An antibody facing this site has to satisfy mixed chemistry: hydrophobic side chains lie among arginines, an aspartate and exposed backbone, spread over strands and loops. Covering the greasy parts must not leave the polar ones stranded without partners. The target is a DUF2835 domain-containing protein from Halomonas, possibly just one domain of it.

Target: MHSIDVILHLSVTECLAYYEGRYDNVRARSVDGRWVVFPAHAVQRVVGHEGVHGVFRITFTDQGRFHHIVPLNRY

Starting antibody Fv: VH: QVQLKQSGPGLVQPGGSLSITCTVSGFSLYLEFYHWVRQSPGKGLEWLGVIFLYNKTKYNTPFTSRLSINKDNSKSQVFFKMNSLQSNDTAIYYCARESNVLNSALGYWGQGTLVTVSA VL: DIQMTQSPVILSVSPGERVSFSCRASQSVSNNLHWYQQRTNGSPRLLIKYASDLDSGIPSRFSGSGSGTDFTLSINSVESEDIADYYCQQAYQFPYTFGAGTKLELK

Folding the sequences together gives this model.
């Protein structure tokens, strides 16, 4: 298991595009500027009533598969 | 609208230090990355560095020993400091913000600060 | 460092003409190429992001194309307000680098 902290800033409308299956993956920026790709369904686990805004920790298996996402800081 | 307003000196003596404050107004989530770019007749537009979250930085290699970028999210301010200025550091210095967290383009620019290093 | 080469140095055109600006990278930058306009005494202004995406509020007469190493900015009908310098910039890797610019002037 390893983790990376990413920034998400998605409106409700943008989140809906992922829920409706328009995109399989989300590309987000890590807190130190790296690009991270993870499954779009992870957004459902952290969405609020105004979308997703903040810093989130993503955990991957040793094989690089998405495992878990948790909020660290919401804005 | 998001606006970046710069302060700072107009004249610096050789060997002196430069400090510029970039104040951000308008909408901000404090998740944005801020860059510094200078423009001179000799070298054109030159990227100097970036500040990410948690005061993590990356500097262009020639400047690593004399450049310091910091920010204070509570004041909506980004700080640029460069030491040991010489005549070839005469330039217009800009702060710039990335358009958003998914976009590396520099969508917002300060008005620029003209810095002259006198002989 | 990735070198960005812009050509020509100066473009002189009449109002209403189509104009194209060339930008070449010394290695592939994928689509991580942005275009900026700078008017006299102004700050750079983002025009095109990711090679082809118009930034919000930019007139539709501007367009961008290309990927990899060769990129083009076009204005399909030049207006007097388009007198400026135009710069390309790669954001594929640090340090970010800019072209030397192309000056657009009207005859």
């Amino acid at each position: 298991m390893h983790s990376i902290d990413v920034i998400l800033h998605l409106s409700v409308t943008e989140c809906l595009a992922y829920y409706e299956g328009r995109y399989d993956n989300v590309r987000a920026r890590s807190v130190d500027g790296r690009w991270v790709v993870f499954p779009a369904h992870a957004v459902q686990r952290v969405v609020g009533h105004e979308g997703v805004h903040g810093v989130f920790r993503i955990t991957f298996t040793d094989q690089g598969r998405f495992h878990h996402i948790v909020p660290l800081n919401r804005y | 609208q998001v606006q970046l307003k710069q302060s700072g000196p107009g004249l610096v003596q050789p060997g002196g230090s430069l400090s510029i404050t970039c104040t951000v107004s308008g909408f901000s989530l404090y998740l944005e990355f801020y860059h510094w770019v200078r423009q001179s007749p000799g070298k054109g537009l030159e990227w100097l560095g970036v500040i990410f979250l948690y005061n993590k930085t990356k500097y262009n290699t020639p400047f690593t020993s004399r450049l310091s970028i910091n920010k204070d999210n509570s004041k909506s301010q980004v700080f640029f400091k460069m030491n040991s200025l010489q005549s070839n550091d005469t330039a217009i210095y800009y702060c710039a913000r990335e358009s958003n967290v998914l976009n590396s383009a520099l969508g917002y620019w300060g008005q620029g600060t003209l810095v002259t290093v006198s002989a | 460092d990735i070198q960005m080469t812009q050509s020509p140095v100066i473009l002189s055109v009449s109002p209403g003409e189509r104009v194209s600006f060339s930008c070449r990278a010394s290695q592939s930058v994928s689509n991580n190429l942005h275009w900026y306009q700078q008017r006299t005494n102004g700050s750079p202004r983002l025009l095109i992001k990711y090679a082809s995406d118009l930034d919000s509020g930019i007139p539709s007469r501007f367009s961008g194309s290309g990927s990899g190493t060769d990129f083009t900015l076009s204005i399909n009908s030049v207006e007097s307000e388009d007198i400026a310098d135009y710069y390309c910039q790669q954001a594929y890797q640090f340090p970010y680098t800019f072209g030397a610019g192309t000056k657009l002037e009207l005859k």

H: and L: mark the antibody's heavy and light chains, each numbered sequentially, and residues without a prefix belong to the target. Every structure and effect here is a computer prediction, untested in the lab. Each variant is built on and compared with the current lead, initially the starting Fv.

## A pair of methionines

Q: What does H:Leu31Met + H:Tyr54Met do?

A: It is expected to reduce affinity. In CDR-H1, H:Leu31 rests against Ile7, Gly54 and Tyr75, while H:Tyr54 in CDR-H2 covers Val31. Flexible methionines may fit these surfaces less snugly, but the variant cannot be placed reliably, so neither mutation can be singled out.

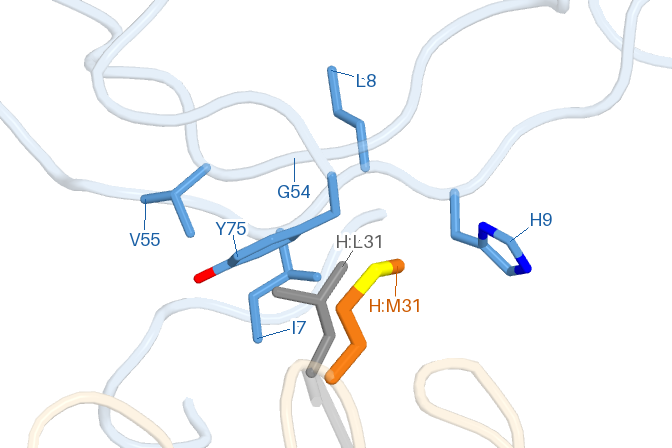
H:Leu31Met near Ile7, His9 and Tyr75, with the old side chain gray, the new one orange and target residues blue. These views use one predicted model apiece and draw its polar contacts as dashes; the description keeps to bonds found in a majority of the models.

## Isoleucine and serine

Q: How does H:Leu31Ile + L:Tyr50Ser fare?

A: Affinity is expected to fall, and the binding geometry becomes uncertain. Isoleucine branches closer to the backbone, which could upset the fit against Ile7 and Tyr75. Serine also removes a CDR-L2 ring that grazes Arg27 and Trp35.

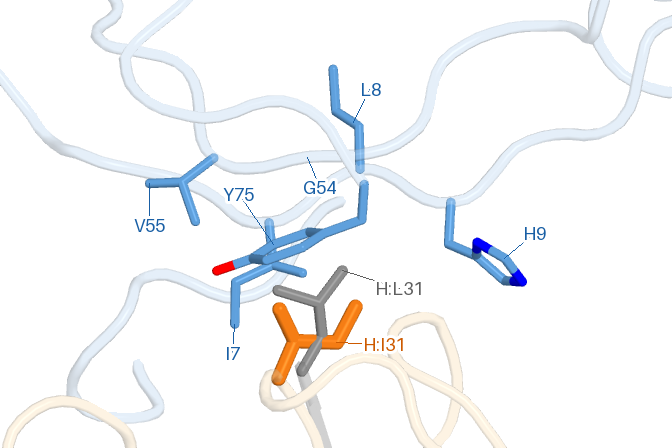
H:Leu31Ile beside Ile7, Gly54 and Tyr75.

## Isoleucine and aspartate

Q: What about H:Tyr54Ile + H:Leu102Asp?

A: This pair is expected to reduce affinity. Val31 loses its aromatic partner, and a charge replaces the CDR-H3 leucine that brushes Leu10, Arg27, Ala28 and Trp35. Pairing aspartate with Arg27 sounds plausible, but no dependable pose supports it.

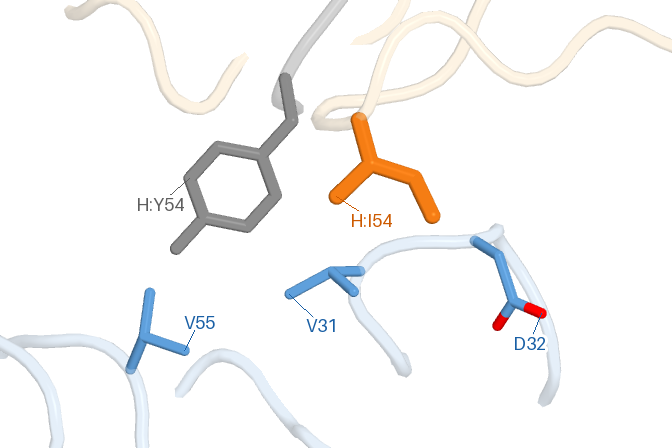
H:Tyr54Ile with Val31, Asp32 and Val55.

## Trading sizes

Q: What follows from H:Phe33Leu + H:Leu53Trp?

A: A large loss of affinity is expected. H:Phe33 spans Ile7, Arg29 and Gly33. H:Leu53 touches Ile7 and Val31 and shares a backbone hydrogen bond with Val31. Shrinking one may leave a gap and enlarging the other may cause crowding, though the pose is too uncertain to tell.

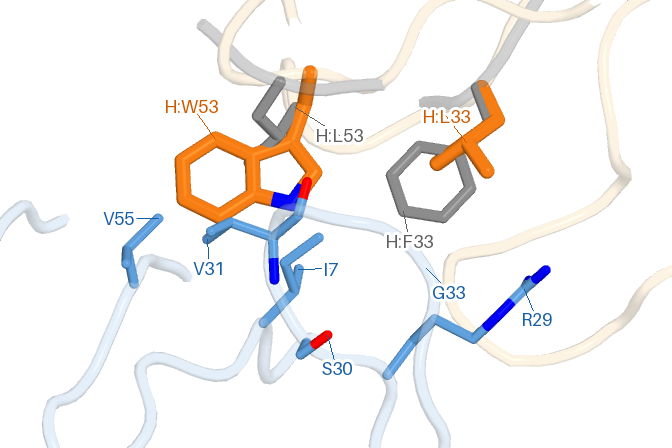
H:Phe33Leu + H:Leu53Trp overlaid on the earlier pose, near Ile7, Arg29 and Val31.

## Proline at H:101

Q: What is the effect of H:Val101Pro?

A: It is expected to enhance affinity, and becomes the current lead. Valine at this CDR-H3 position touches Ile7, whereas proline reaches His9 as well. The ring stays nonpolar while restricting the backbone, so broader contact or a stiffer loop could explain the gain.

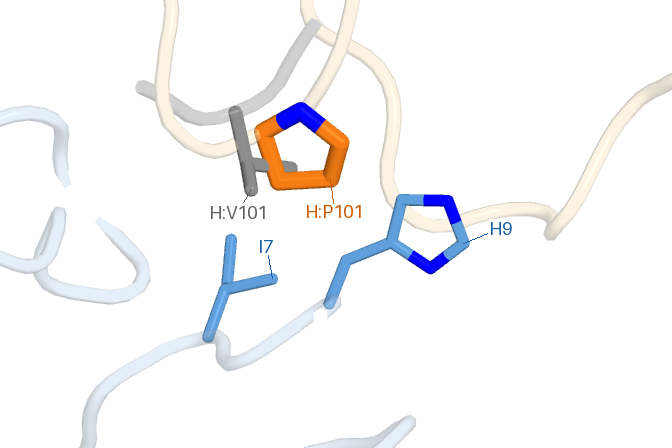
H:Val101Pro next to Ile7 and His9.

## Leucine and aspartate in CDR-H3

Q: How does H:Pro101Leu + H:Ser104Asp compare?

A: Affinity is expected to rise, and both mutations carry forward. Leucine keeps the Ile7 and His9 contacts. Where serine only skims Arg29 and Trp35, aspartate settles against Trp35 and hydrogen bonds to it, as suits a carboxylate near an indole NH. Elsewhere, H:Lys56 gains Val31 and H:Leu31 loses Gly54. The new bond is an appealing explanation, but the mutations arrive together.

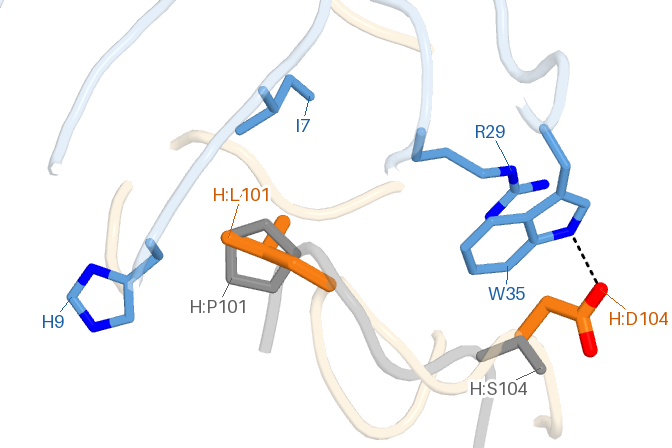
H:Pro101Leu + H:Ser104Asp with Ile7, His9, Arg29 and Trp35.

## Proline at H:105

Q: What does H:Ala105Pro bring?

A: It is expected to reduce affinity sharply, with no trustworthy pose. H:Ala105 has no steady contact with the target, so contacts do not explain this. Proline may distort CDR-H3 right beside H:Asp104.

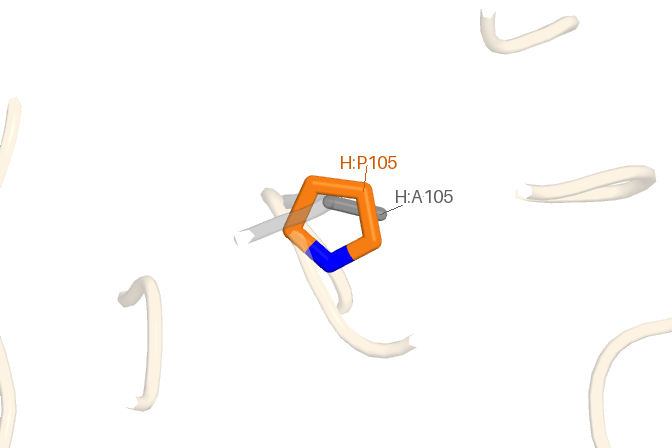
H:Ala105Pro overlaid on the earlier pose, with no target residue close enough to draw.

## An amide at H:53

Q: What happens with H:Leu53Asn?

A: Expected affinity drops steeply, and the antibody's placement becomes unclear. Asparagine is near leucine in size, but offers a polar amide to hydrophobic Ile7 and Val31. The backbone could in principle still bond to Val31, which suggests that the side chain itself matters.

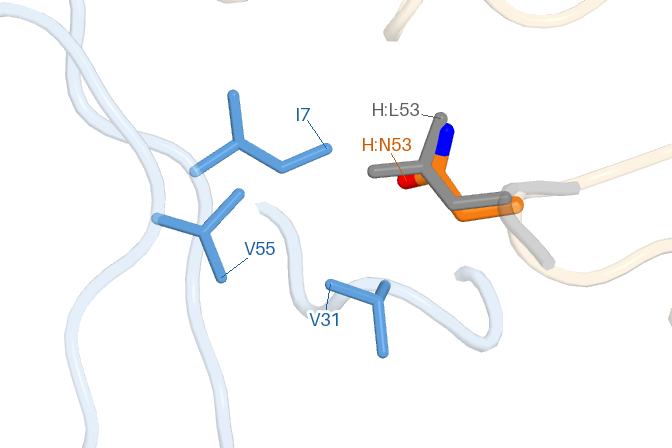
H:Leu53Asn among Ile7, Val31 and Val55.

## Lysine at H:52

Q: How does H:Phe52Lys turn out?

A: Much weaker binding is expected. The CDR-H2 phenylalanine lies against Asp32 and Gly33. Lysine might seem a natural partner for Asp32, but no convincing complex emerges. Glycine leaves its backbone exposed, and a flat ring probably covers that better than a flexible, charged chain.

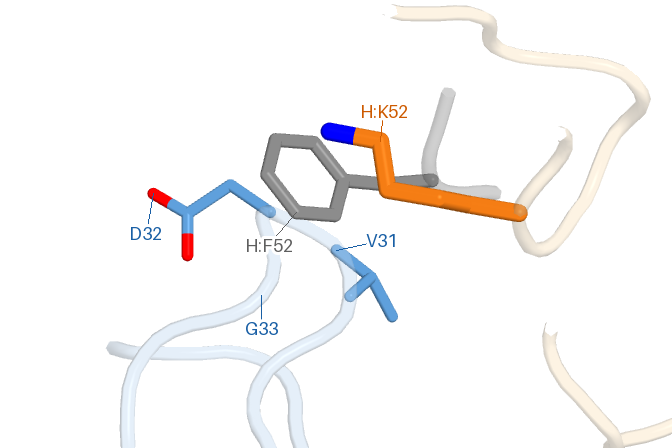
H:Phe52Lys facing Val31, Asp32 and Gly33.

## Leucine at H:104

Q: What does H:Asp104Leu change?

A: It is expected to reduce affinity greatly. Leucine still touches Trp35, but the hydrogen bond is gone. H:Leu101 loses His9 and gains a backbone hydrogen bond to Arg29, while H:Leu102 settles on Trp35 and H:Tyr30 on Tyr75. These additions do not compensate, suggesting that aspartate's polar interaction is valuable.

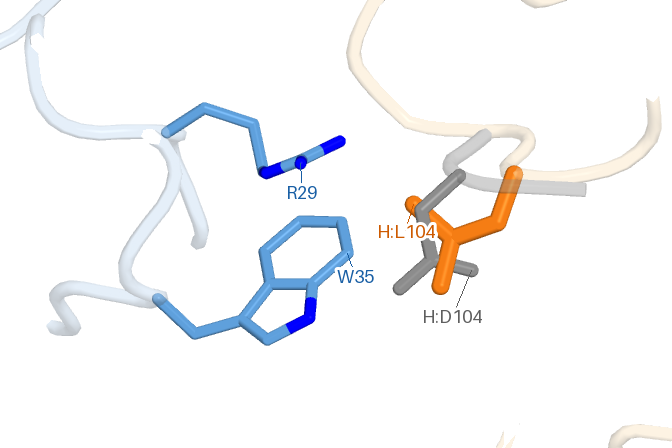
H:Asp104Leu beside Arg29 and Trp35.

## Isoleucine and arginine

Q: What comes of H:Phe33Ile + L:Tyr96Arg?

A: A major decline in affinity is expected, and the pose is unresolved. Isoleucine lacks the broad face that H:Phe33 presents to Ile7, Arg29 and Gly33. In CDR-L3, L:Tyr96 lightly touches Arg29, so arginine there could add charge repulsion. Either might be responsible.

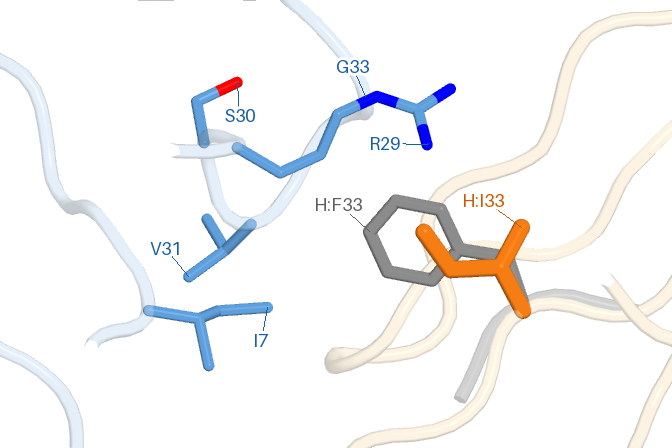
H:Phe33Ile overlaid on the earlier pose, near Ile7, Arg29 and Gly33.

## Valine and tyrosine

Q: Where does H:Leu53Val + H:Asp104Tyr lead?

A: Affinity is expected to be far lower. Valine shortens the reach toward Ile7 and Val31, and tyrosine puts a bulky ring where a compact carboxylate meets Trp35. Without a credible pose, their contributions remain unclear.

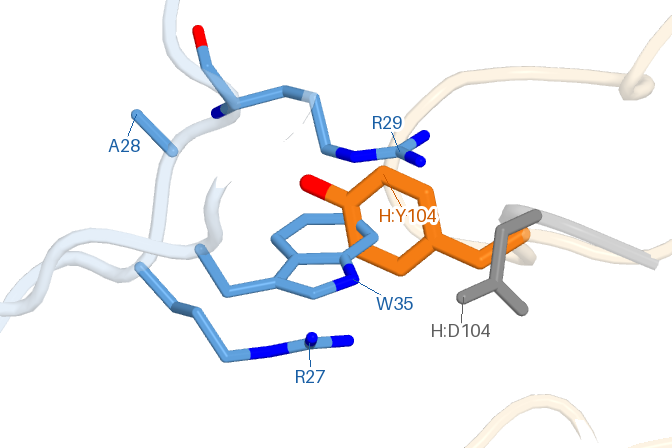
H:Asp104Tyr overlaid on the earlier pose, near Arg27, Arg29 and Trp35.

## Glutamine and threonine

Q: What is the result of H:Phe33Gln + H:Asp104Thr?

A: The pair is expected to reduce affinity heavily and yields no settled arrangement. Glutamine replaces the ring over Ile7 and Gly33 with a polar chain. Threonine can hydrogen bond, but is shorter than aspartate and uncharged, so it may serve Trp35 poorly.

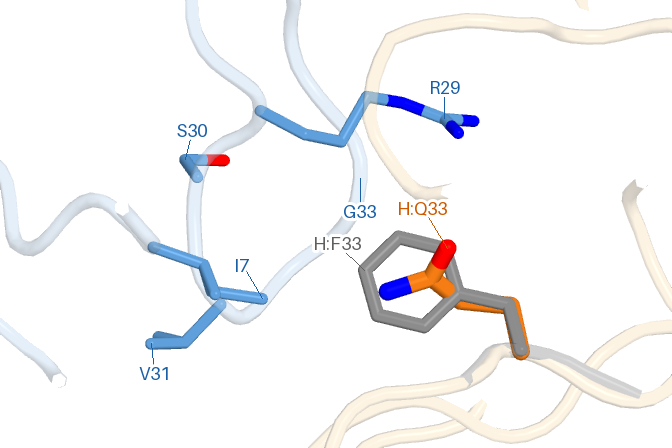
H:Phe33Gln overlaid on the earlier pose, with Ile7, Arg29 and Gly33.

## Tyrosine and glutamine

Q: How does H:Glu32Tyr + H:Leu102Gln perform?

A: It is expected to enhance affinity, and becomes the current lead. H:Glu32 has no steady contact, while tyrosine just reaches His9. H:Leu102 only grazes Arg27 and Trp35, but glutamine hydrogen bonds with Arg27, involving backbone atoms of both residues. His9 also exchanges H:Leu101 for H:Leu31. The Arg27 bonds may drive the gain, though neither mutation is tested alone.

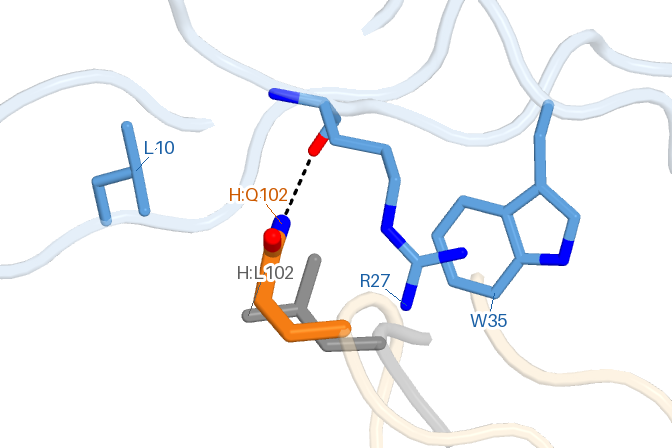
H:Leu102Gln near Leu10, Arg27 and Trp35.

## Neighbors in CDR-H2

Q: What does H:Leu53Ile + H:Tyr54Ser produce?

A: Expected affinity falls a long way, and the binding mode is in doubt. Both original residues touch Val31. Isoleucine keeps leucine's hydrophobicity but changes its shape, and serine removes the adjacent ring, so together they probably leave Val31 poorly covered.

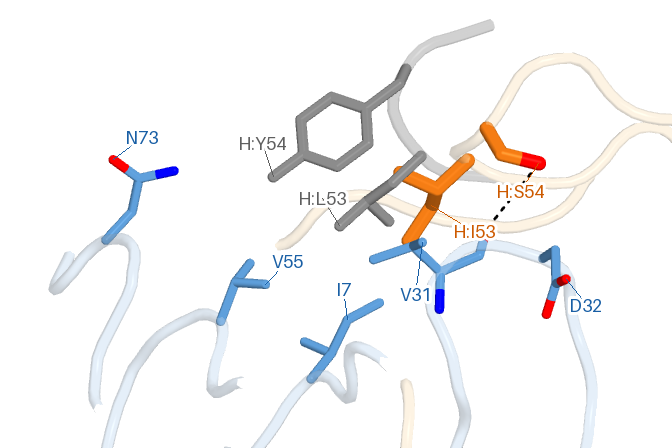
H:Leu53Ile + H:Tyr54Ser around Ile7, Val31 and Asp32.

## Leucine at H:56

Q: What effect does H:Lys56Leu have?

A: It is expected to leave affinity about unchanged, and is not carried forward. Leucine touches Val31 and Asp32 as lysine does, although H:Gln102 loses its hydrogen bond to the Arg27 backbone. Lysine's carbon chain seems more relevant here than its charge.

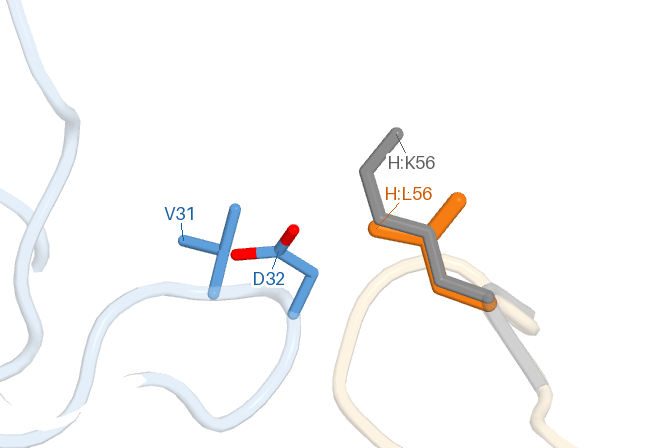
H:Lys56Leu alongside Val31 and Asp32.

## Aspartate at H:52

Q: And H:Phe52Asp?

A: This is expected to reduce affinity severely, leaving no reliable pose. It removes the ring from Asp32 and Gly33 and may repel Asp32. Since lysine also fares badly, loss of the ring is the likelier shared cause.

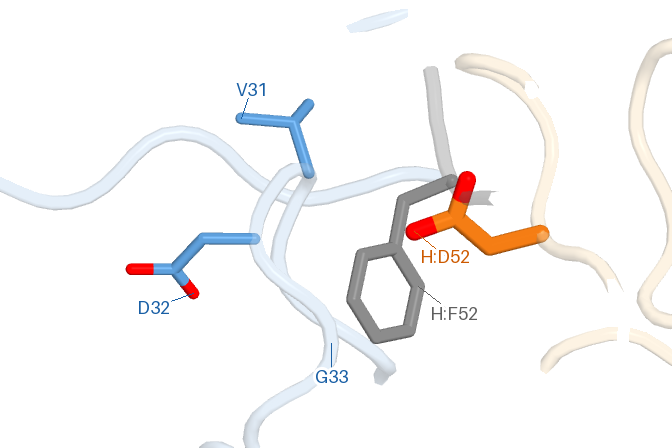
H:Phe52Asp near Val31, Asp32 and Gly33.

## What the target wants

The best design differs from the start by H:Glu32Tyr + H:Val101Leu + H:Leu102Gln + H:Ser104Asp. Its interface is confidently modelled, and its expected affinity is far higher.

Final Fv: VH: QVQLKQSGPGLVQPGGSLSITCTVSGFSLYLYFYHWVRQSPGKGLEWLGVIFLYNKTKYNTPFTSRLSINKDNSKSQVFFKMNSLQSNDTAIYYCARESNLQNDALGYWGQGTLVTVSA VL: DIQMTQSPVILSVSPGERVSFSCRASQSVSNNLHWYQQRTNGSPRLLIKYASDLDSGIPSRFSGSGSGTDFTLSINSVESEDIADYYCQQAYQFPYTFGAGTKLELK

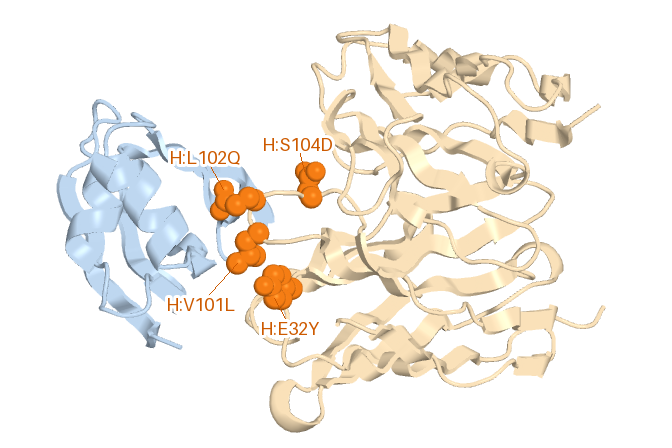
The final complex, with the target pale blue, the antibody pale orange and side chains that differ from the start as orange spheres.

The predictions favor hydrophobic cover over Ile7 and the Val31 to Gly33 loop. H:Phe52 and H:Leu53 have the clearest support, from single mutations. H:Leu31, H:Phe33 and H:Tyr54 also look worth keeping, though they change only in pairs. H:101 accepts proline or leucine against Ile7, and H:56 tolerates lysine or leucine.

Around that core, they favor well-placed polar partners: aspartate at H:104 for Trp35, and glutamine at H:102 for Arg27, the latter adopted together with H:Tyr32. The modelled salt bridge from H:Glu98 to Arg29 is present in both the starting and final designs but is never tested.

The predictions argue against either charge at H:52, a polar amide at H:53, leucine at H:104 and proline at H:105. At this site, a nearby charge or an extra contact is not reason enough to give up a side chain that already fits.